# Side-chain changes in a minibinder against a DUF2383 domain-containing protein

The target is a DUF2383 domain-containing protein from Actinomycetota.

Target sequence: MATKADFTDEEWKAMQEGIAGAGMYVAIIDRGFFDSFKEASALSHHLREAHAHSDNVLIRDLATGHDKPFGMTASPAEIEQSTVATLEQAVAILEAKSPEDLTAYRQLVTEVAQSVAEAAKGVSPQENQALDHVRAALGSSG

Starting binder sequence: SDAERARFSLRLRLLDVVVSYAMNGRDLGAVERAIADLREQFRDLISEETFERMAQMAREYIATLN

In silico complex, binder last:
């Protein structure tokens, strides 16, 4: 059973950022500014629920924060590229160090992104495309 | 455009303020400190009028959480 101590600080950060980053990517791609706040709140709620209730110890430990904003020079393309790259990195880390946890990680990221997309007025075409990019980065077909 | 990128970036930073509020004990003082820091960071990128309008939208959303 893998724990935080089995990962470097850099690896841990990438795995955490993959979860929160997927949620923030979905939240920001919606053009409605006020609706994006609802989606950001849904991200926070989902992380708190995962921390409190997930049966997977590693998932509970990863769901303890949303470490980092995307920065001051963001564009939609840059956020998408960063999110995809971070998820691919997180999957590679788990494949190498804890493949038995990979299914739970993919499920958490997918559920976070979906919950965020559903938090406002229906799922927009842009959000469906963002969900597809998240699924592809995780190596799942969705 | 540079103006669109700055507003997009501020939107991201304000979303992060909301997430931090919800995750970290719903501290309104921390929200106002974060907004003040963002005001200074974006001072030369976004007009004061536009900044305050965007920040007020974040405050209004946060108020609905209480």
């Amino acid at each position: 059973m893998a724990t935080k101590a089995d990962f470097t600080d850099e690896e841990w950060k990438a795995m955490q950022e993959g979860i929160a980053g997927a949620g923030m990517y979905v939240a920001i791609i919606d053009r409605g500014f006020f609706d994006s706040f609802k989606e950001a709140s849904a991200l926070s709620h989902h992380l708190r629920e995962a921390h409190a209730h997930s049966d997977n110890v590693l998932i509970r430990d990863l769901a303890t924060g949303h470490d980092k904003p995307f920065g001051m020079t963001a564009s939609p393309a840059e956020i998408e590229q960063s999110t995809v790259a971070t998820l691919e990195q997180a999957v590679a880390i788990l494949e190498a160090k804890s493949p038995e946890d990979l299914t739970a990680y993919r499920q958490l990221v997918t559920e976070v992104a979906q919950s965020v997309a559903e938090a406002a007025k229906g799922v927009s075409p842009q959000e469906n495309q963002a969900l597809d990019h998240v699924r592809a980065a995780l190596g799942s077909s969705g | 455009s540079d103006a669109e990128r700055a507003r997009f970036s501020l939107r991201l930073r304000l979303l992060d303020v909301v997430v931090s509020y919800a995750m970290n004990g719903r501290d309104l003082g921390a929200v106002e400190r974060a907004i003040a820091d963002l005001r200074e960071q974006f001072r030369d990128l976004i007009s004061e009028e536009t900044f305050e309008r965007m920040a007020q939208m974040a405050r209004e959303y946060i108020a609905t959480l209480n």

All structures and effects on binding described here are computed, not measured.

1. The first mutant makes Gln41→Glu and Phe42→His in the binder's helix 2 and is level by the score with the starting design. Old and new side chains alike lie against target Met72, which seems to tolerate more polar neighbors. The starting design remains the reference, the best so far, on which each mutant is built.

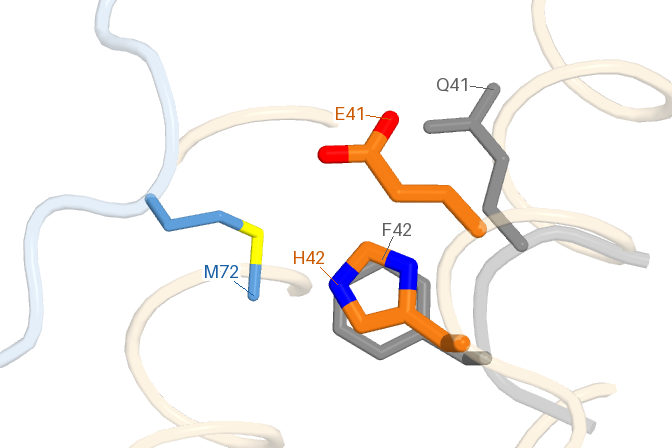
Gln41→Glu and Phe42→His beside target Met72, with old side chains gray, new ones orange and target residues blue. Only one of the repeated predictions is pictured each time, with dashes for its possible hydrogen bonds; the text goes by what most predictions agree on, which may be fewer bonds.

2. With Asp16→Ser and Val19→Met in helix 1, predicted affinity is higher. Position 16 switches its hydrogen bond from target His66 to Asp67, while Met19 trades target Ala40, Ser44 and His66 for Met24, Leu43, Gly65 and Asp67. Either removing a charge near an acid or extending the nonpolar reach could help. This mutant becomes the reference.

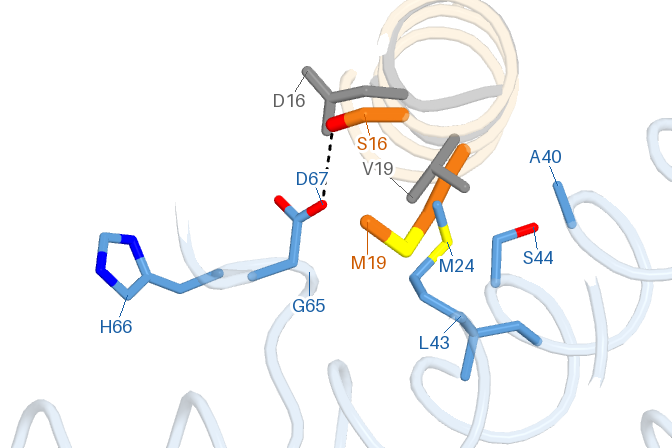
Val19→Met and Asp16→Ser with target Met24, Leu43, His66 and Asp67.

3. Ser16→Glu is computed to be unfavorable. The glutamate rests against target Lys68 and gives up the hydrogen bond to Asp67, and binder Arg13 loses its bond to the backbone of target Phe70. A small hydroxyl may suit this spot better than a long acid.

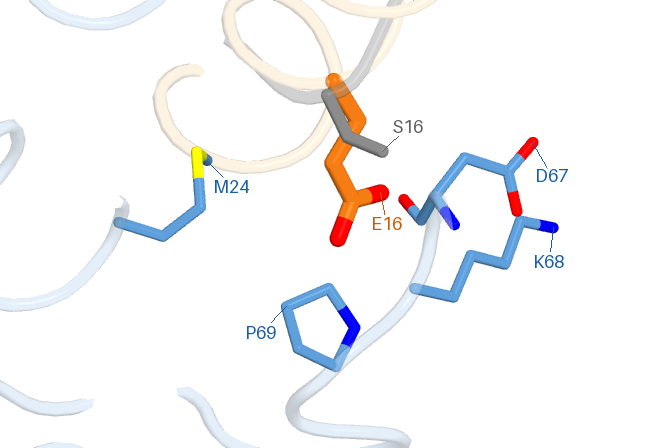
Ser16→Glu near target Asp67 and Lys68.

4. The modelled interface deteriorates sharply with Leu15→Tyr in helix 1 and Leu45→Ile in helix 2. Leu15 nestles among target Met24, Ala27, Ile28, Ser36, Phe37 and Ala40; tyrosine loses Ile28, Ser36 and Phe37 and meets Glu39. The ring is probably too bulky, though Ile45, which only grazes target Met72, may share the blame.

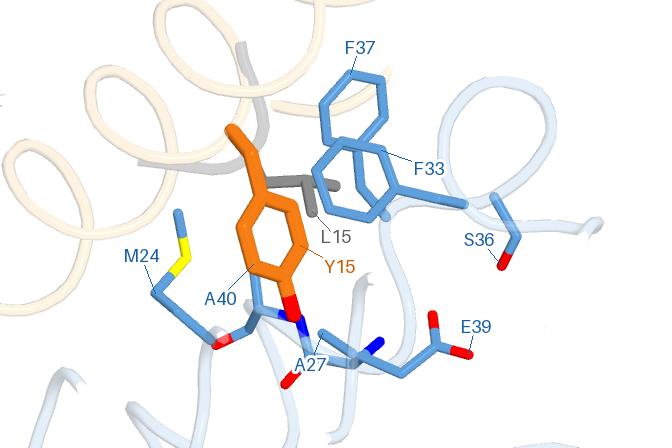
Leu15→Tyr among target Met24, Ala27, Phe37 and Glu39.

5. Combining Arg5→Phe in helix 1 with Tyr61→Gln in helix 3 gives a mutant far inferior by the score. In the reference, Arg5 forms a salt bridge with target Glu78 and bonds to the Thr73 backbone, while Tyr61 covers target Phe34, Phe37, Lys38 and Ser41. The mutant cannot be placed reliably on the target, so its contacts are unknown.

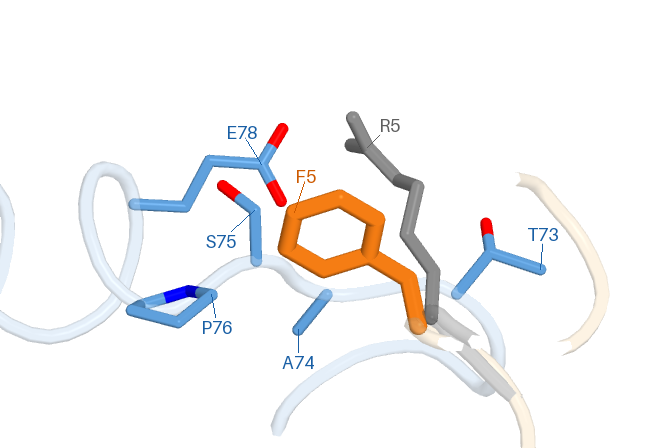
Arg5→Phe, overlaid on the reference's pose, near target Thr73 and Glu78.

6. A mutant with Val18→Thr and Met19→Val, both in helix 1, is expected to be a weaker binder. The more polar Thr18 keeps little of valine's contact with target Phe37, and the shorter Val19 touches only target Ala40. Either loss of nonpolar contact could be responsible.

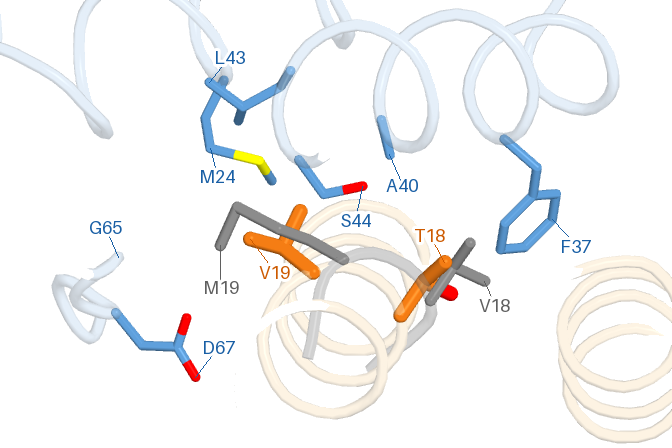
Met19→Val and Val18→Thr with target Met24, Phe37, Ala40 and Leu43.

7. Pairing Met19→Val with Ser9→Ala in helix 1 leaves predicted affinity about the same. Ala9 touches target Met72 and Thr73 but lacks the hydroxyl that bonded to the backbone from Gly71 to Ala74. Val19 again retreats to target Ala40, hinting that Thr18 was the previous mutant's liability. Neither change is kept.

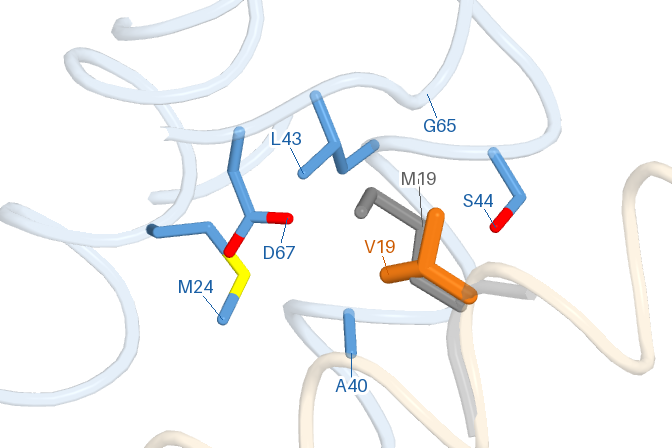
Met19→Val near target Met24, Ala40 and Leu43.

8. Predicted affinity is lower after Leu12→Met and Leu15→Met in helix 1. Met12 keeps target Ile28, Phe70 and Ile79 and adds Met24, but Met15 loses target Ala40, and binder Met19 parts from target Met24. Flexible methionines may fill this nonpolar patch less snugly than branched leucines.

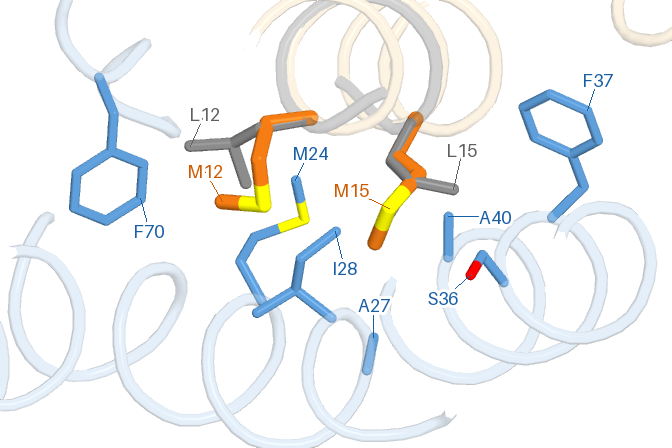
Leu15→Met and Leu12→Met with target Met24, Ile28, Ala40 and Phe70.

9. Together, Arg13→Ala and Ser16→Asp in helix 1 are computed to be unfavorable. Alanine cannot replace arginine's hydrogen bond to the backbone of target Phe70, and Asp16 bonds to target His66 instead of Asp67. The missing bond and the restored negative charge are both plausible costs.

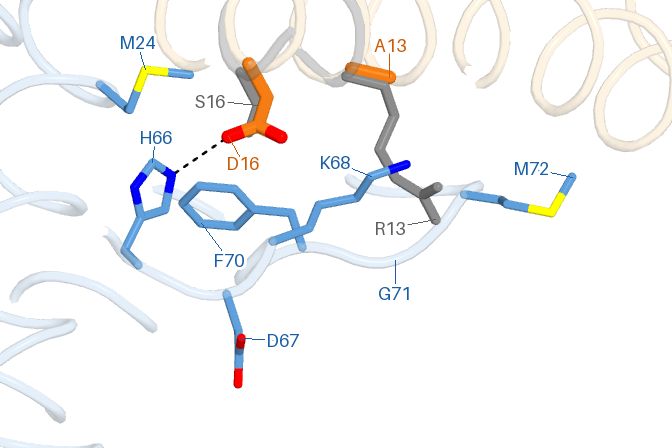
Ser16→Asp and Arg13→Ala near target His66, Asp67 and Phe70.

10. With Ala58→Met in helix 3, the modelled interface improves. Both residues touch target Phe37, but the longer methionine probably covers the ring more fully. Binder Val18 also gains contact with target Ala40, and binder Arg11 a hydrogen bond to target Ser36. Met58 joins the reference.

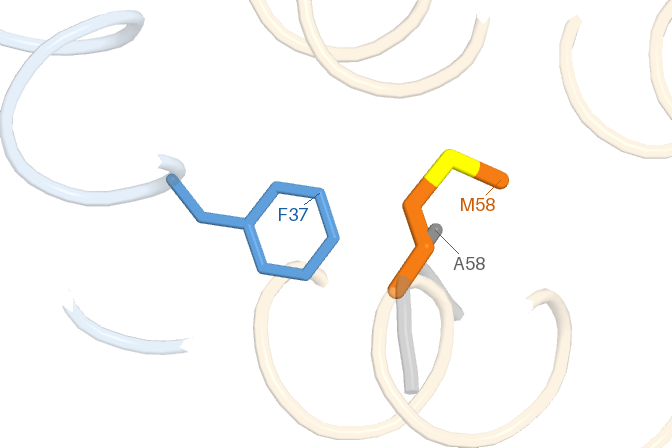
Ala58→Met beside target Phe37.

11. Ser16→Glu, made on this new reference, is computed to be roughly neutral. The hydrogen bond to target Asp67 gives way to a contact that brings like charges close. The contacts do not explain why this costs less than in mutant 3. Ser16 stays.

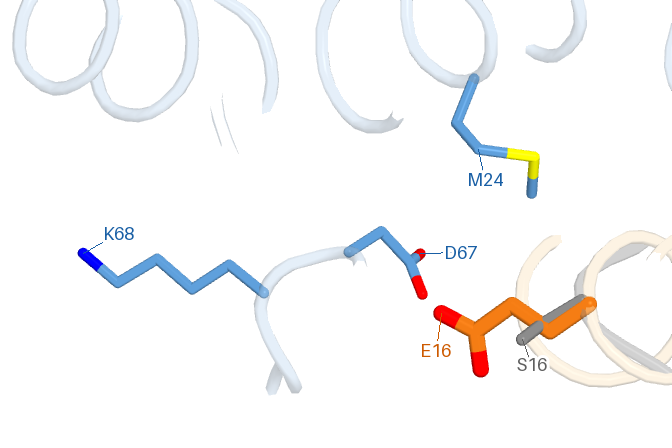
Ser16→Glu with target Met24, Asp67 and Lys68.

12. Phe8→Arg in helix 1 is expected to give a much weaker binder. The phenyl ring lies against target Ile28, Ser75, Pro76 and Ile79; arginine keeps Pro76 and Ile79 and bonds to the Ala74 backbone. Binder Leu15 also loses target Met24 and Ile28. A new hydrogen bond apparently cannot compensate for putting a charge in the ring's place.

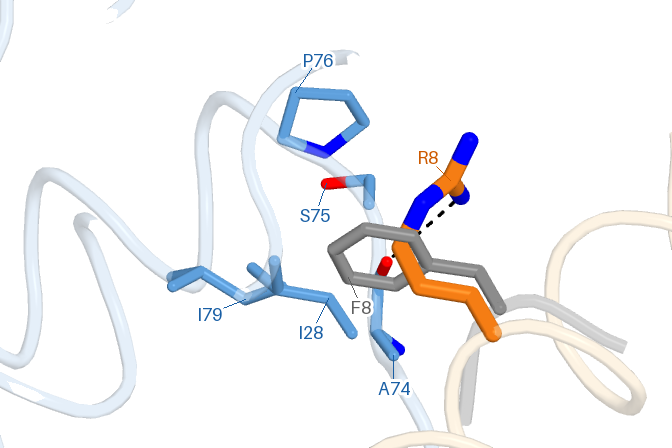
Phe8→Arg among target Ile28, Ala74, Pro76 and Ile79.

13. The Tyr61→Val mutant is inferior by the score. Valine still touches target Phe34 and Phe37 but loses Lys38 and Ser41, including the hydrogen bond to the latter. It seems too short to span this stretch of target helix.

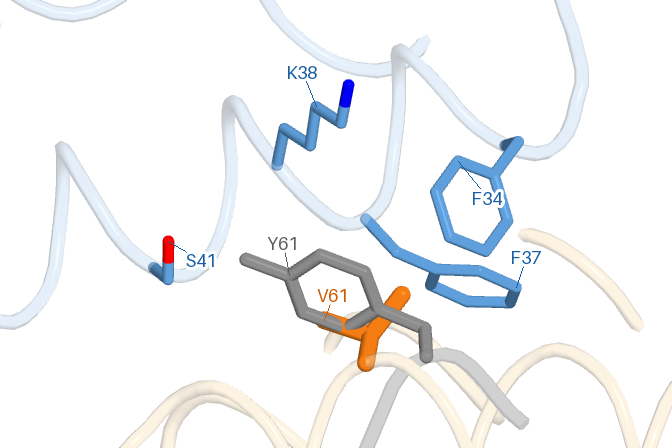
Tyr61→Val facing target Phe34, Phe37, Lys38 and Ser41.

14. Predicted affinity hardly moves with Tyr61→Phe. The ring keeps all of tyrosine's neighbors and loses only the hydrogen bond to target Ser41, suggesting that the ring matters more than the hydroxyl. The reference retains Tyr61.

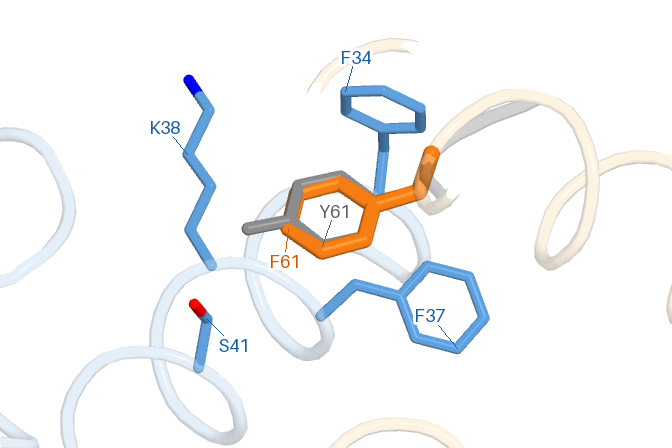
Tyr61→Phe facing target Phe34, Phe37, Lys38 and Ser41.

15. The mutant carrying Leu12→Tyr and Met19→Val is superior by the score. Tyr12 holds target Ile28, Phe70 and Ile79 and extends to Met24, which position 19 vacates as valine settles against target Ala40 and Leu43. Valine brought no gain in earlier pairings, so the tyrosine, or the way the pair shares space, is the likely cause. Both changes are carried forward.

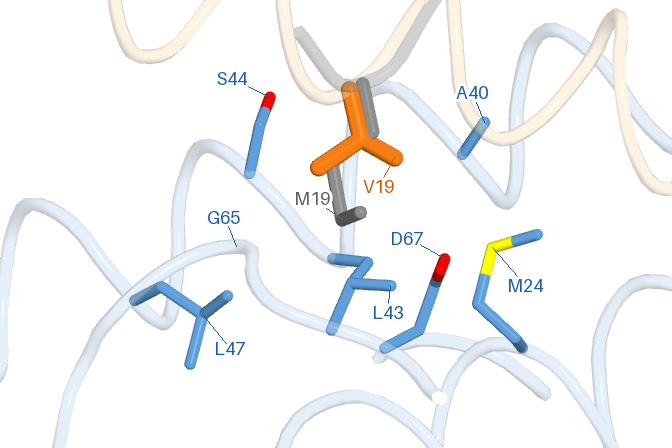
Met19→Val with target Met24, Ala40 and Leu43.

16. Ser9→Pro with Leu45→Lys lowers predicted affinity. Pro9 still touches target Met72 but loses the backbone bonds to Met72, Thr73 and Ala74, and charged Lys45 has no lasting contact where leucine met Met72. Mutant 7 tolerated losing the serine's bonds, so helix strain from proline or the missing leucine is a likelier explanation.

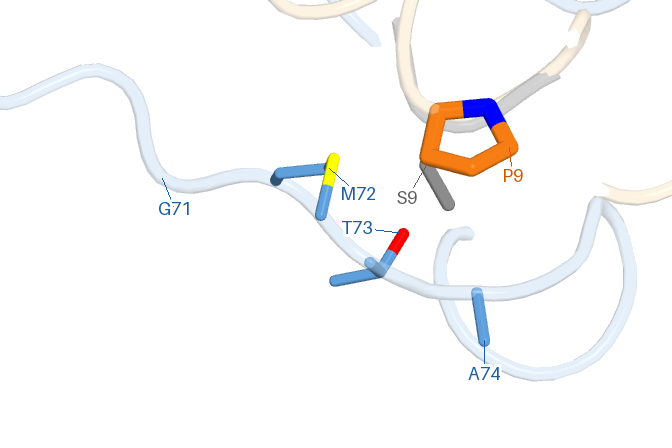
Ser9→Pro beside target Gly71, Met72, Thr73 and Ala74.

17. The modelled interface deteriorates with Leu15→Asn and Ala22→Tyr in helix 1. Asn15 hydrogen-bonds to target Ser36 and the Phe37 backbone but loses Ala27 and Ile28. Tyr22 lies along target Ser44, His45 and Arg48, without the bond that alanine's backbone made to Arg48. Burying a polar amide may outweigh the new contacts, though neither change is tested alone.

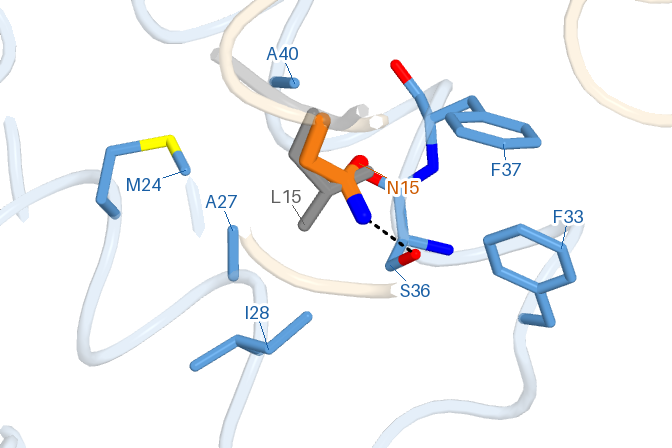
Leu15→Asn among target Ala27, Ile28, Ser36 and Phe37.

18. Tyr61→Phe, repeated on the current reference, is about equal by the score. Phenylalanine keeps target Phe37, Lys38 and Ser41 and picks up Phe34, and the hydrogen bond to Ser41 again appears dispensable. The change is not adopted.

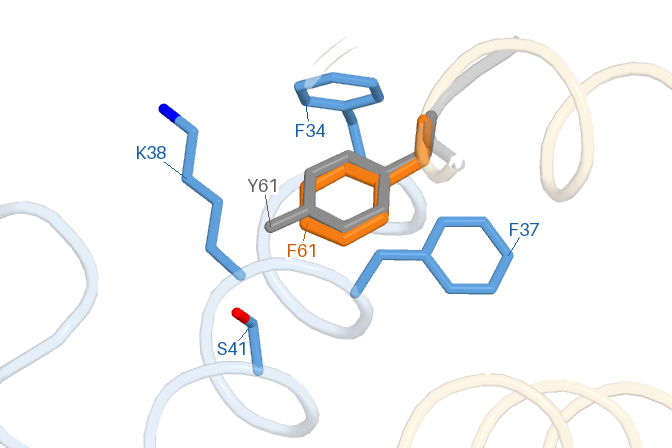
Tyr61→Phe alongside target Phe34, Phe37, Lys38 and Ser41.

19. Tyr12→Trp plus Leu15→Phe is computed to be strongly unfavorable. Trp12 keeps tyrosine's neighbors and adds hydrogen bonds to target Asp67 and the Lys68 backbone. Phe15, however, abandons target Ile28, Ser36 and Phe37 for Glu39, just as tyrosine did in mutant 4. That repetition points to the ring at position 15, without clearing the tryptophan.

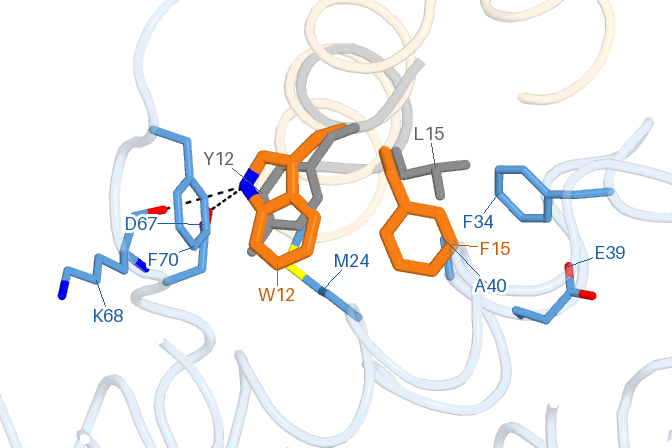
Tyr12→Trp and Leu15→Phe with target Met24, Glu39, Asp67 and Phe70.

The best design is mutant 15, which is far superior to the start by the score and has a confidently predicted interface. It carries Leu12→Tyr, Asp16→Ser and Ala58→Met, with position 19 back at its original valine.

Final binder sequence: SDAERARFSLRYRLLSVVVSYAMNGRDLGAVERAIADLREQFRDLISEETFERMAQMMREYIATLN

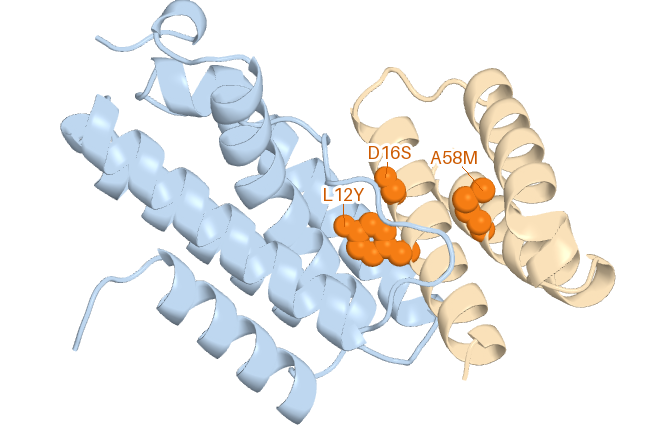
The final complex, with the target pale blue, the binder pale orange and side chains that differ from the start as orange spheres.

Against this target, the predictions favor a nonpolar ridge on the binder's helix 1: Phe8 against target Ile28, Pro76 and Ile79; Tyr12, paired with a compact Val19, reaching target Met24 and Phe70; and Leu15 fitted among target Ile28, Phe37 and Ala40. On helix 3, they favor methionine at 58 and an aromatic ring at 61, which join binder Val18 around target Phe37. Along the target's loop, the best model has binder Arg5 and Arg13 bonding to the backbone and a small, neutral Ser16 bonding to target Asp67. Binder positions 41 and 42 appear tolerant, as does 9 toward alanine.

The clearest things to avoid are arginine at 8 and valine at 61, and an acid at 16 offers no predicted benefit. Paired changes also argue, less directly, against aromatic or polar residues at 15, threonine at 18, proline at 9 and lysine at 45. In these models, extra hydrogen bonds do not rescue a design that loses its nonpolar fit.